Interviewer: The target is a TusA family sulfurtransferase from Natrialbaceae.

Target sequence: MTDARNPDVTIDSRDASCPGPLIDLIGKVKGLDAGTVVELQPTERNSTTDVPEWLEEAGYDLVDIEERNEYWSIYLEVN

Starting nanobody sequence: EVQLQASGGGFVQPGGSLRLSCAASGATFDNSAMGWFRQAPGKEREFVSAIFSGLPRPHYYADSVKGRFTISRDNSKNTVYLQMNSLRAEDTATYYCAWIPYGPDPEEYSYWGQGTQVTVSS

Here is the predicted structure of the unmutated complex.
Amino acid sequence: MTDARNPDVTIDSRDASCPGPLIDLIGKVKGLDAGTVVELQPTERNSTTDVPEWLEEAGYDLVDIEERNEYWSIYLEVN
Amino acid sequence: EVQLQASGGGFVQPGGSLRLSCAASGATFDNSAMGWFRQAPGKEREFVSAIFSGLPRPHYYADSVKGRFTISRDNSKNTVYLQMNSLRAEDTATYYCAWIPYGPDPEEYSYWGQGTQVTVSS
């Protein structure tokens, strides 16, 4: 298994307020191969709740959430 | 084919109200978001409001419009509405309806309707 903290794609949403990170994610996953690990980097805590709920609805796998100094890293896998 | 028809724009004085409508065809609400973006001259398009299907908290608003705008959906008419109250000059823009499917399929891109002009001026 690959390390969840070695993403194939990183989406920097640190300038966006909710739901901007989610909208960015929805657009960026299109065309990605199954198995691709994506890192999303929101600055709002609400994204740590809203994104996992969207992943479940949309059928993607949540891999991990890590709190950083000034943002979160949310890791998901395209399946 | 997805078609989105936005309407309801117009001229209104500050403090006034408008209701925008977006009728959709060829698009389903399941596994998608529908909502509104706006673009003023010389500015980038910005998010206004959206409804995300399947989420326990499905209604989202940009900070600049919270408390003044209300998004709603009529499933029987496949139509999304944006009720805009307490309008301000800075709300002046072309408002675009959008349908944003969730899936990874590269052929399921975001779709944009024709814009409807909202002008808030004395």

Designer: Every structure and binding effect discussed here is computed, not measured.

Interviewer: Numbering sequentially along each chain, the first variant is Pro56His/Tyr102Met. The binder's Pro56, in CDR2, rests on target Glu53. Its Tyr102, in CDR3, lies against target Ile26, Trp54, Glu57 and Ala58, with a backbone hydrogen bond to target Tyr60. What happens?

Designer: The pair is predicted to weaken binding greatly, and no reliable binding arrangement emerges. Methionine may be a poor substitute for a broad ring spanning two target helices, but either mutation could be responsible.

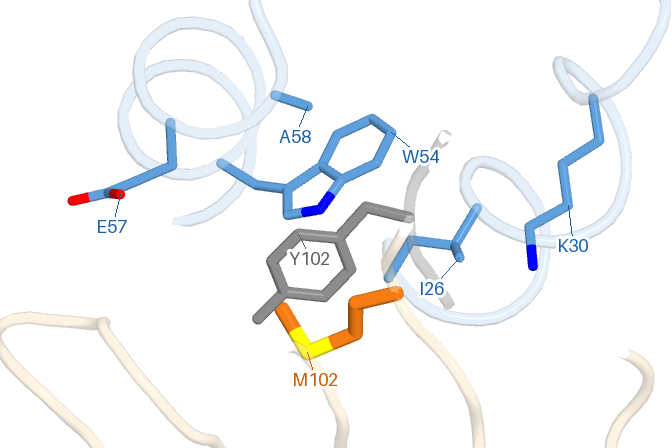
Tyr102Met beside target Ile26, Trp54, Glu57 and Ala58, with the old side chain gray, the new one orange and target residues blue. Each close-up shows one of several predicted models, with close polar atoms joined by dashes; the description keeps to bonds found in a majority of the models.

Interviewer: What about Phe52Ser/Tyr102Gly/Pro106Ala? Besides that tyrosine, it changes CDR2's Phe52, which covers target Pro19, Leu22 and Ile26, and CDR3's Pro106, which meets target Gly31.

Designer: Predicted binding is far weaker, with no dependable placement on the target. Removing two aromatic rings probably leaves a hydrophobic patch uncovered, and the mutations may also loosen CDR3.

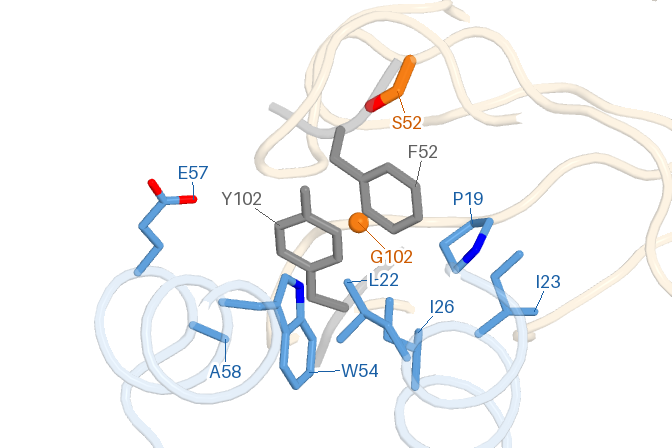
Tyr102Gly and Phe52Ser with target Pro19, Leu22, Ile26 and Trp54.

Interviewer: And Tyr102Ile/Glu108Leu? In CDR3, Glu108 hydrogen-bonds through its backbone to target Lys30.

Designer: This is predicted to weaken binding. The nanobody docks differently, with Ile102 against target Ile23 and Ile26, and its Leu108 finds no lasting partner. Isoleucine is hydrophobic, but perhaps too short to bridge across to target Trp54.

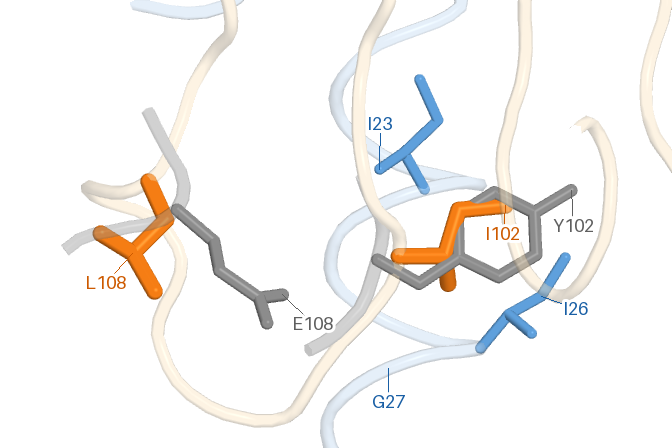
Tyr102Ile/Glu108Leu in overlaid designs, with target Ile23, Ile26 and Gly27.

Interviewer: Pro101Arg/Tyr102Phe/Glu108Asn changes those two positions and the binder's Pro101, whose backbone also bonds to target Lys30. How does it fare?

Designer: It is predicted to weaken binding, and the docking is uncertain. A ring at 102 is not enough in this combination. Arginine may be unwelcome near the target's positive lysine, though its effect cannot be separated from the others.

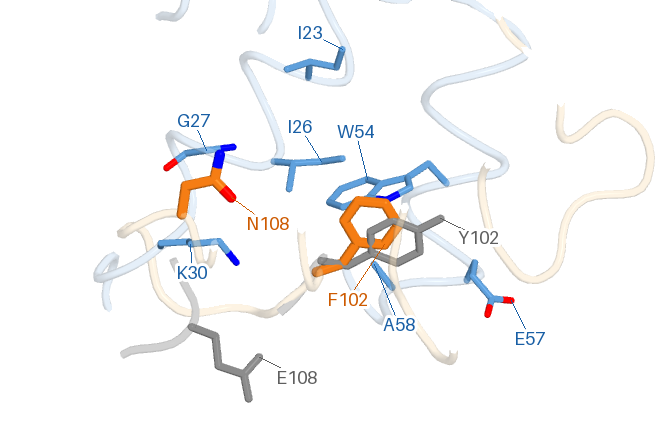
Tyr102Phe and Glu108Asn in overlaid designs, with target Ile26, Lys30, Trp54 and Glu57.

Interviewer: In CDR2, Gly54 grazes target Glu57, and Pro56 sits on target Glu53. What does Gly54Tyr/Pro56Arg do?

Designer: Binding is predicted to weaken, with no trustworthy model of the complex. One possibility is that the loop needs glycine's small size or backbone freedom at 54. The starting design remains the reference.

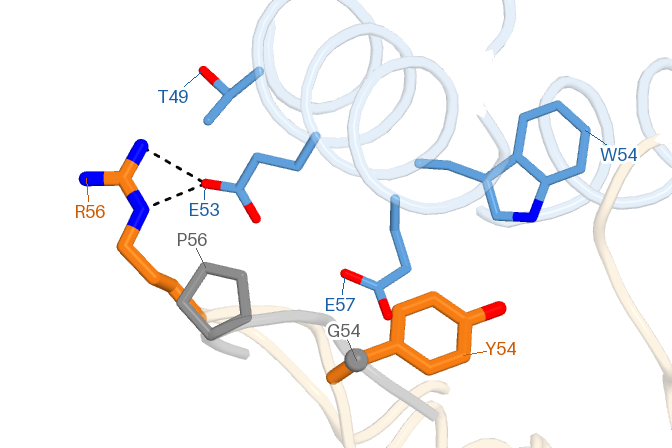
Gly54Tyr/Pro56Arg with target Thr49, Glu53, Trp54 and Glu57.

Interviewer: How about Pro56Arg/Glu107Asp? It replaces the same proline, along with a CDR3 glutamate that has no consistent target contact.

Designer: This variant is predicted to strengthen binding and becomes the reference. Binder Arg56 lies against target Glu53 and adds a salt bridge and a backbone hydrogen bond to it, although Tyr102 loses its bond to target Tyr60. Binder Asp107 stays unengaged, so charge pairing is the likely benefit. That also casts suspicion on Gly54Tyr in the previous variant.

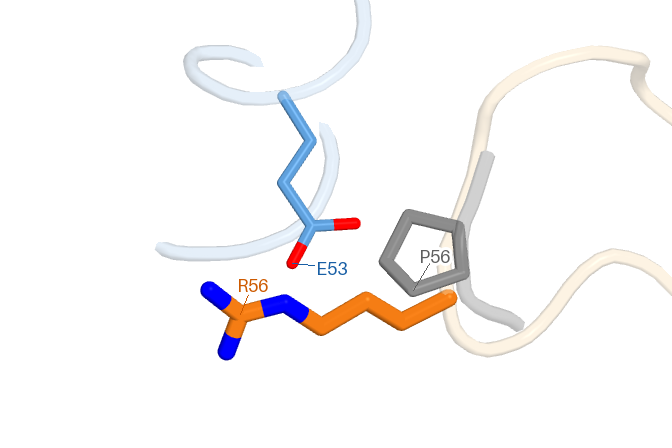
Pro56Arg with target Glu53.

Interviewer: Consider Asn31Leu/Arg56Tyr/Pro101Gln. In CDR1, Asn31 hydrogen-bonds to target Glu57, while Arg56 pairs with target Glu53 and Pro101's backbone with target Lys30. What follows?

Designer: A large loss in predicted binding. There is no credible arrangement to inspect, but leucine changes the shape at 31, tyrosine lacks arginine's charge, and glutamine lacks proline's rigidity. Any of these might contribute.

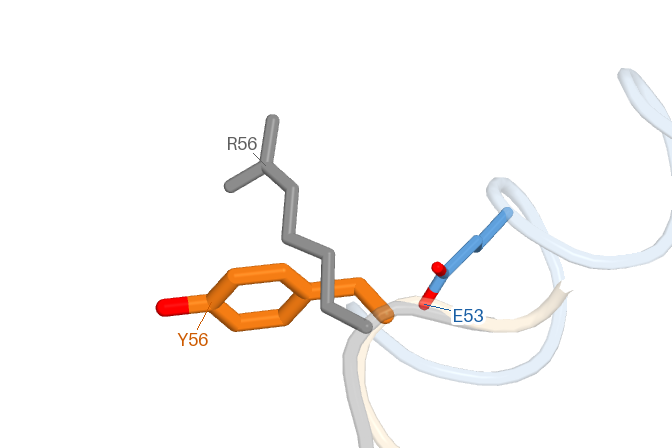
Arg56Tyr with target Glu53.

Interviewer: What of Leu55Lys/Pro104Tyr? Binder Leu55 nestles against target Glu53 and Trp54, and Pro104 shares a backbone-to-backbone hydrogen bond with target Gly31.

Designer: Together they are predicted to weaken binding sharply, leaving the placement unresolved. Despite the nearby glutamate, position 55 may need a nonpolar side chain against the tryptophan. Replacing the proline could also reshape CDR3.

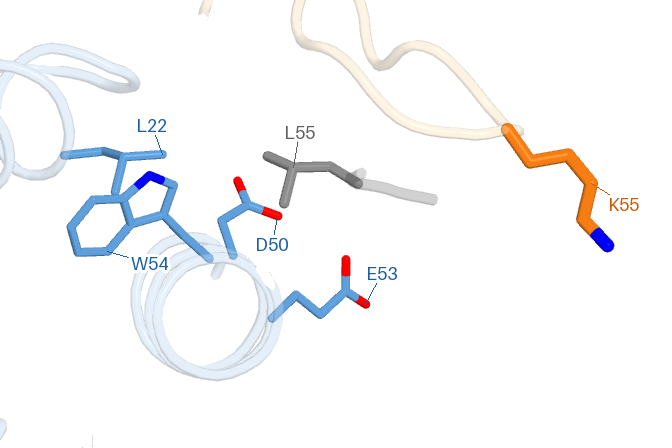
Leu55Lys in overlaid designs, with target Leu22, Asp50, Glu53 and Trp54.

Interviewer: And Tyr102Ala/Tyr109Gly? Binder Tyr102 still spans the two helices, while Tyr109, also in CDR3, lies over target Gly27 and Lys30.

Designer: Binding is expected to be much weaker, and no clear docking appears. Both new residues are tiny, so lost packing surface, particularly at 102, is a plausible cause.

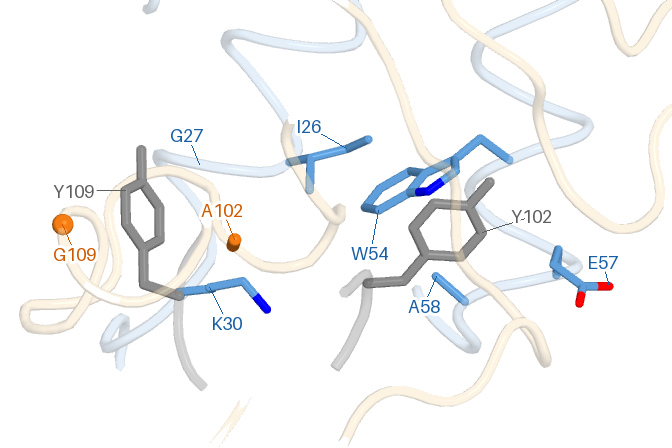
Tyr102Ala/Tyr109Gly in overlaid designs, with target Ile26, Gly27, Lys30 and Trp54.

Interviewer: Pro106Tyr/Tyr109Asn changes the proline on target Gly31 and the tyrosine on target Gly27 and Lys30. What is the result?

Designer: It is predicted to weaken binding. The nanobody takes a different position, with Tyr106 on target Gly20 and Ile23, while its Asn109 holds no stable contact. The new ring apparently does not make up for the original loop's fit.

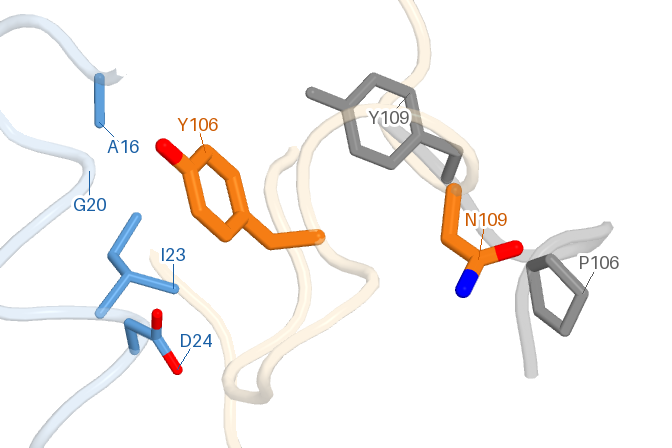
Pro106Tyr/Tyr109Asn in overlaid designs, with target Ala16, Gly20, Ile23 and Asp24.

Interviewer: What about Asp105Asn/Tyr109Gln? It replaces that same tyrosine and CDR3's Asp105, which only brushes target Lys30.

Designer: The pair is predicted to strengthen binding, so both mutations join the reference. Each new residue only skims target Lys30, while Tyr102 regains its backbone bond to target Tyr60. The local contacts do not explain the gain, which might come from a subtle adjustment of the loop.

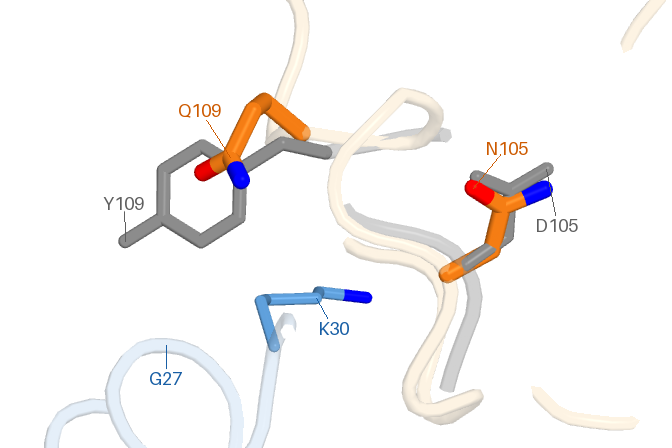
Asp105Asn/Tyr109Gln with target Gly27 and Lys30.

Interviewer: Binder Asn31 now lightly touches target Glu57 and Ala58, and Asn105 skims target Lys30. How does Asn31Ile/Asn105Asp compare?

Designer: Predicted binding weakens. Binder Ile31 grazes target Glu57, and Asp105 gains a backbone bond to target Lys30. However, Tyr102 loses its contacts with target Glu57 and Tyr60, and Pro104 its bond to target Gly31. Those losses may outweigh the added bond.

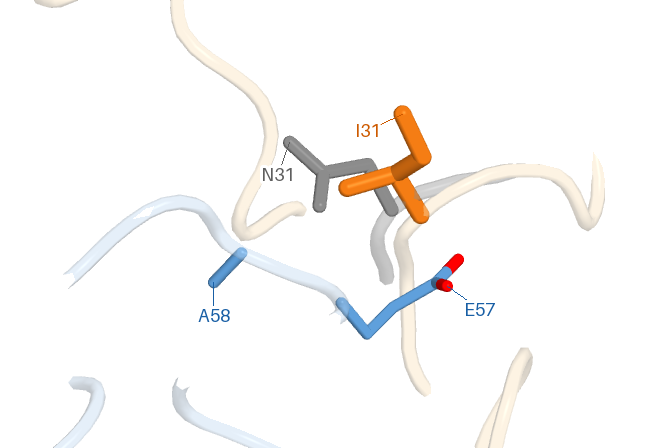
Asn31Ile with target Glu57 and Ala58.

Interviewer: And Asn31Ile/Gln109Tyr, pairing that CDR1 mutation with a change to the glutamine that skims target Lys30?

Designer: This is predicted to weaken binding greatly. No reliable complex emerges, so contacts cannot say why. The reference keeps Asn31 and Gln109.

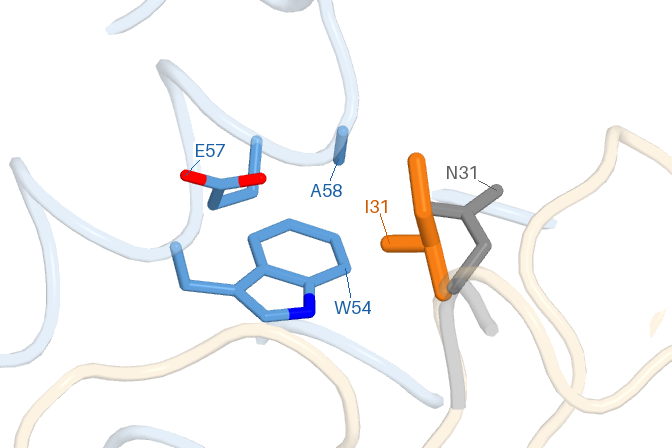
Asn31Ile with target Trp54, Glu57 and Ala58.

Interviewer: What does Asn31Ile/Ser110Ile do? In CDR3, Ser110 has no persistent contact with the target.

Designer: Here too, predicted binding falls steeply. Binder Ile31 only brushes target Glu57 and Ala58, and binder Ile110 finds no steady partner. Elsewhere, the binder's Phe52 loses target Pro19, and the backbone bonds to target Tyr60 and Gly31 disappear. The cost seems indirect, through the seating of the loops.

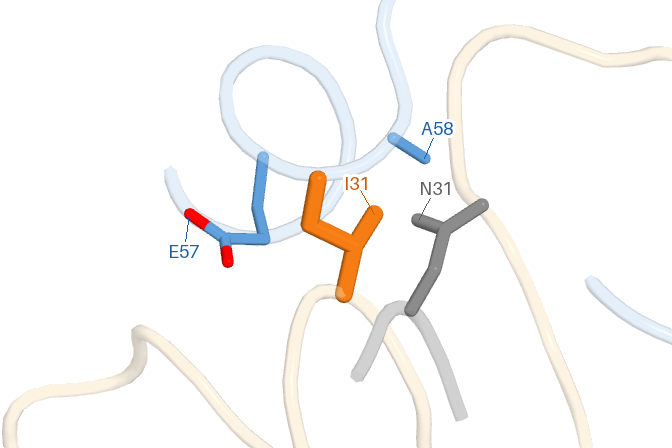
Asn31Ile beside target Glu57 and Ala58.

Interviewer: Consider Arg57Trp/Pro104Phe. In CDR2, Arg57 just reaches target Asn46 and Asp50, while the binder's Pro104 bonds to target Gly31 and rests on target Tyr60. What happens?

Designer: The pair is predicted to weaken binding greatly, and the nanobody shifts on the target. Its Trp57 makes no lasting contact, and its Phe104 settles on target Ile23. Binder Arg56 loses its salt bridge, Ile100 comes off target Ile26, and Tyr102 off target Glu57. One or both bulky rings may pull the loops out of register.

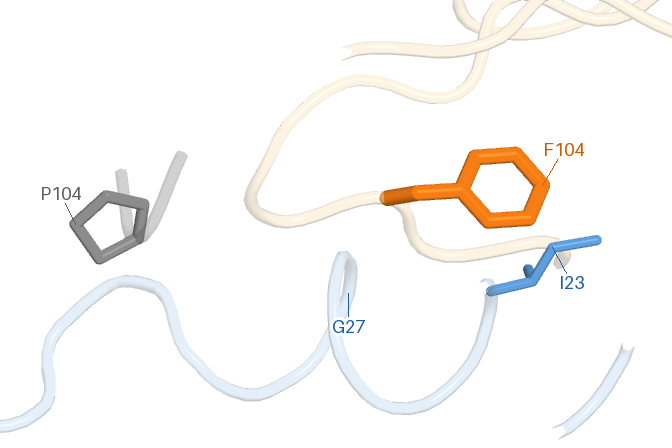
Pro104Phe in overlaid designs, with target Ile23 and Gly27.

Interviewer: How about Asn31Ile/Gln109Tyr/Ser110Ile? In the reference, Asn31 is at the edge of target Glu57 and Ala58, Gln109 brushes target Lys30, and Ser110 is unengaged.

Designer: The combination is predicted to strengthen binding and becomes the reference. Binder Tyr109 lies across target Ile23, Gly27 and Lys30 and hydrogen-bonds to the backbone of that isoleucine. Binder Ile110 grazes target Ile23, and Ile31 skims target Glu57. Binder Ile100 gains contact with target Ile23, and Pro106 with target Lys30. Meanwhile, the binder's Tyr60 loses target Cys18, and Tyr102 loses its bond to the target's Tyr60.

With Ile31 present, Gln109Tyr and Ser110Ile each fare badly without the other, so they appear to cooperate. Perhaps Ile110 helps seat the neighboring ring over the target's glycine, where the absence of a side chain leaves room.

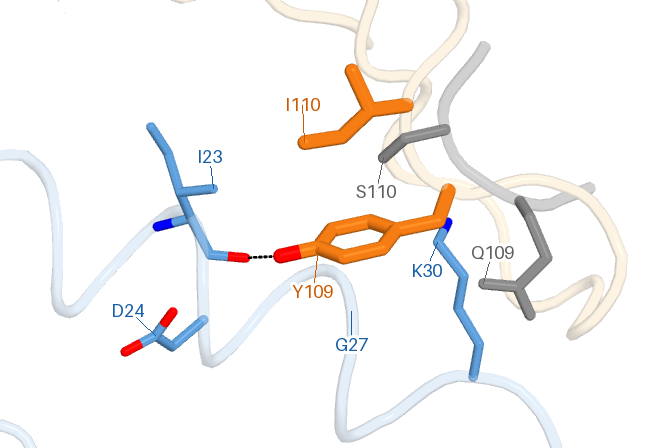
Gln109Tyr and Ser110Ile with target Ile23, Asp24, Gly27 and Lys30.

Interviewer: Which design comes out best overall?

Designer: That last variant, which is predicted to bind far more strongly than the starting nanobody, with a confidently modelled interface. It carries Asn31Ile/Pro56Arg/Asp105Asn/Glu107Asp/Ser110Ile, and position 109 is back to its original tyrosine.

Final sequence: EVQLQASGGGFVQPGGSLRLSCAASGATFDISAMGWFRQAPGKEREFVSAIFSGLRRPHYYADSVKGRFTISRDNSKNTVYLQMNSLRAEDTATYYCAWIPYGPNPDEYIYWGQGTQVTVSS

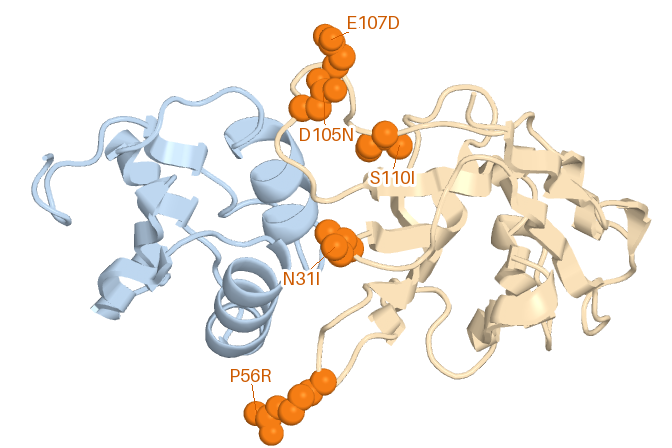
The whole final complex, with the target pale blue, the binder pale orange and the side chains that differ from the start as orange spheres.

Interviewer: What does this target want from a binder?

Designer: The predictions favor hydrophobic cover for target Pro19, Leu22, Ile23 and Ile26, supplied by the binder's Phe47, Phe52 and Ile100. They also favor a nonpolar residue at binder position 55 against target Trp54, and a tyrosine at 102 bridging the two helices. Every variant replacing that tyrosine has weaker predicted binding, though none changes it alone.

Polar contacts surround that core. An arginine at binder position 56 pairs with target Glu53, and the framework's Tyr60 hydrogen-bonds to target Asp50. CDR3 offers backbone groups at 101, 103 and 108 to target Lys30, and at 104 to target Gly31, so its shape probably matters as much as its side chains.

The models argue against replacing the binder's prolines at 101, 104 and 106, adding bulk at 54 or putting a charge at 55, although each warning comes from combined mutations. They favor tyrosine at 109 together with isoleucines at 31 and 110, so those positions are best judged as a set.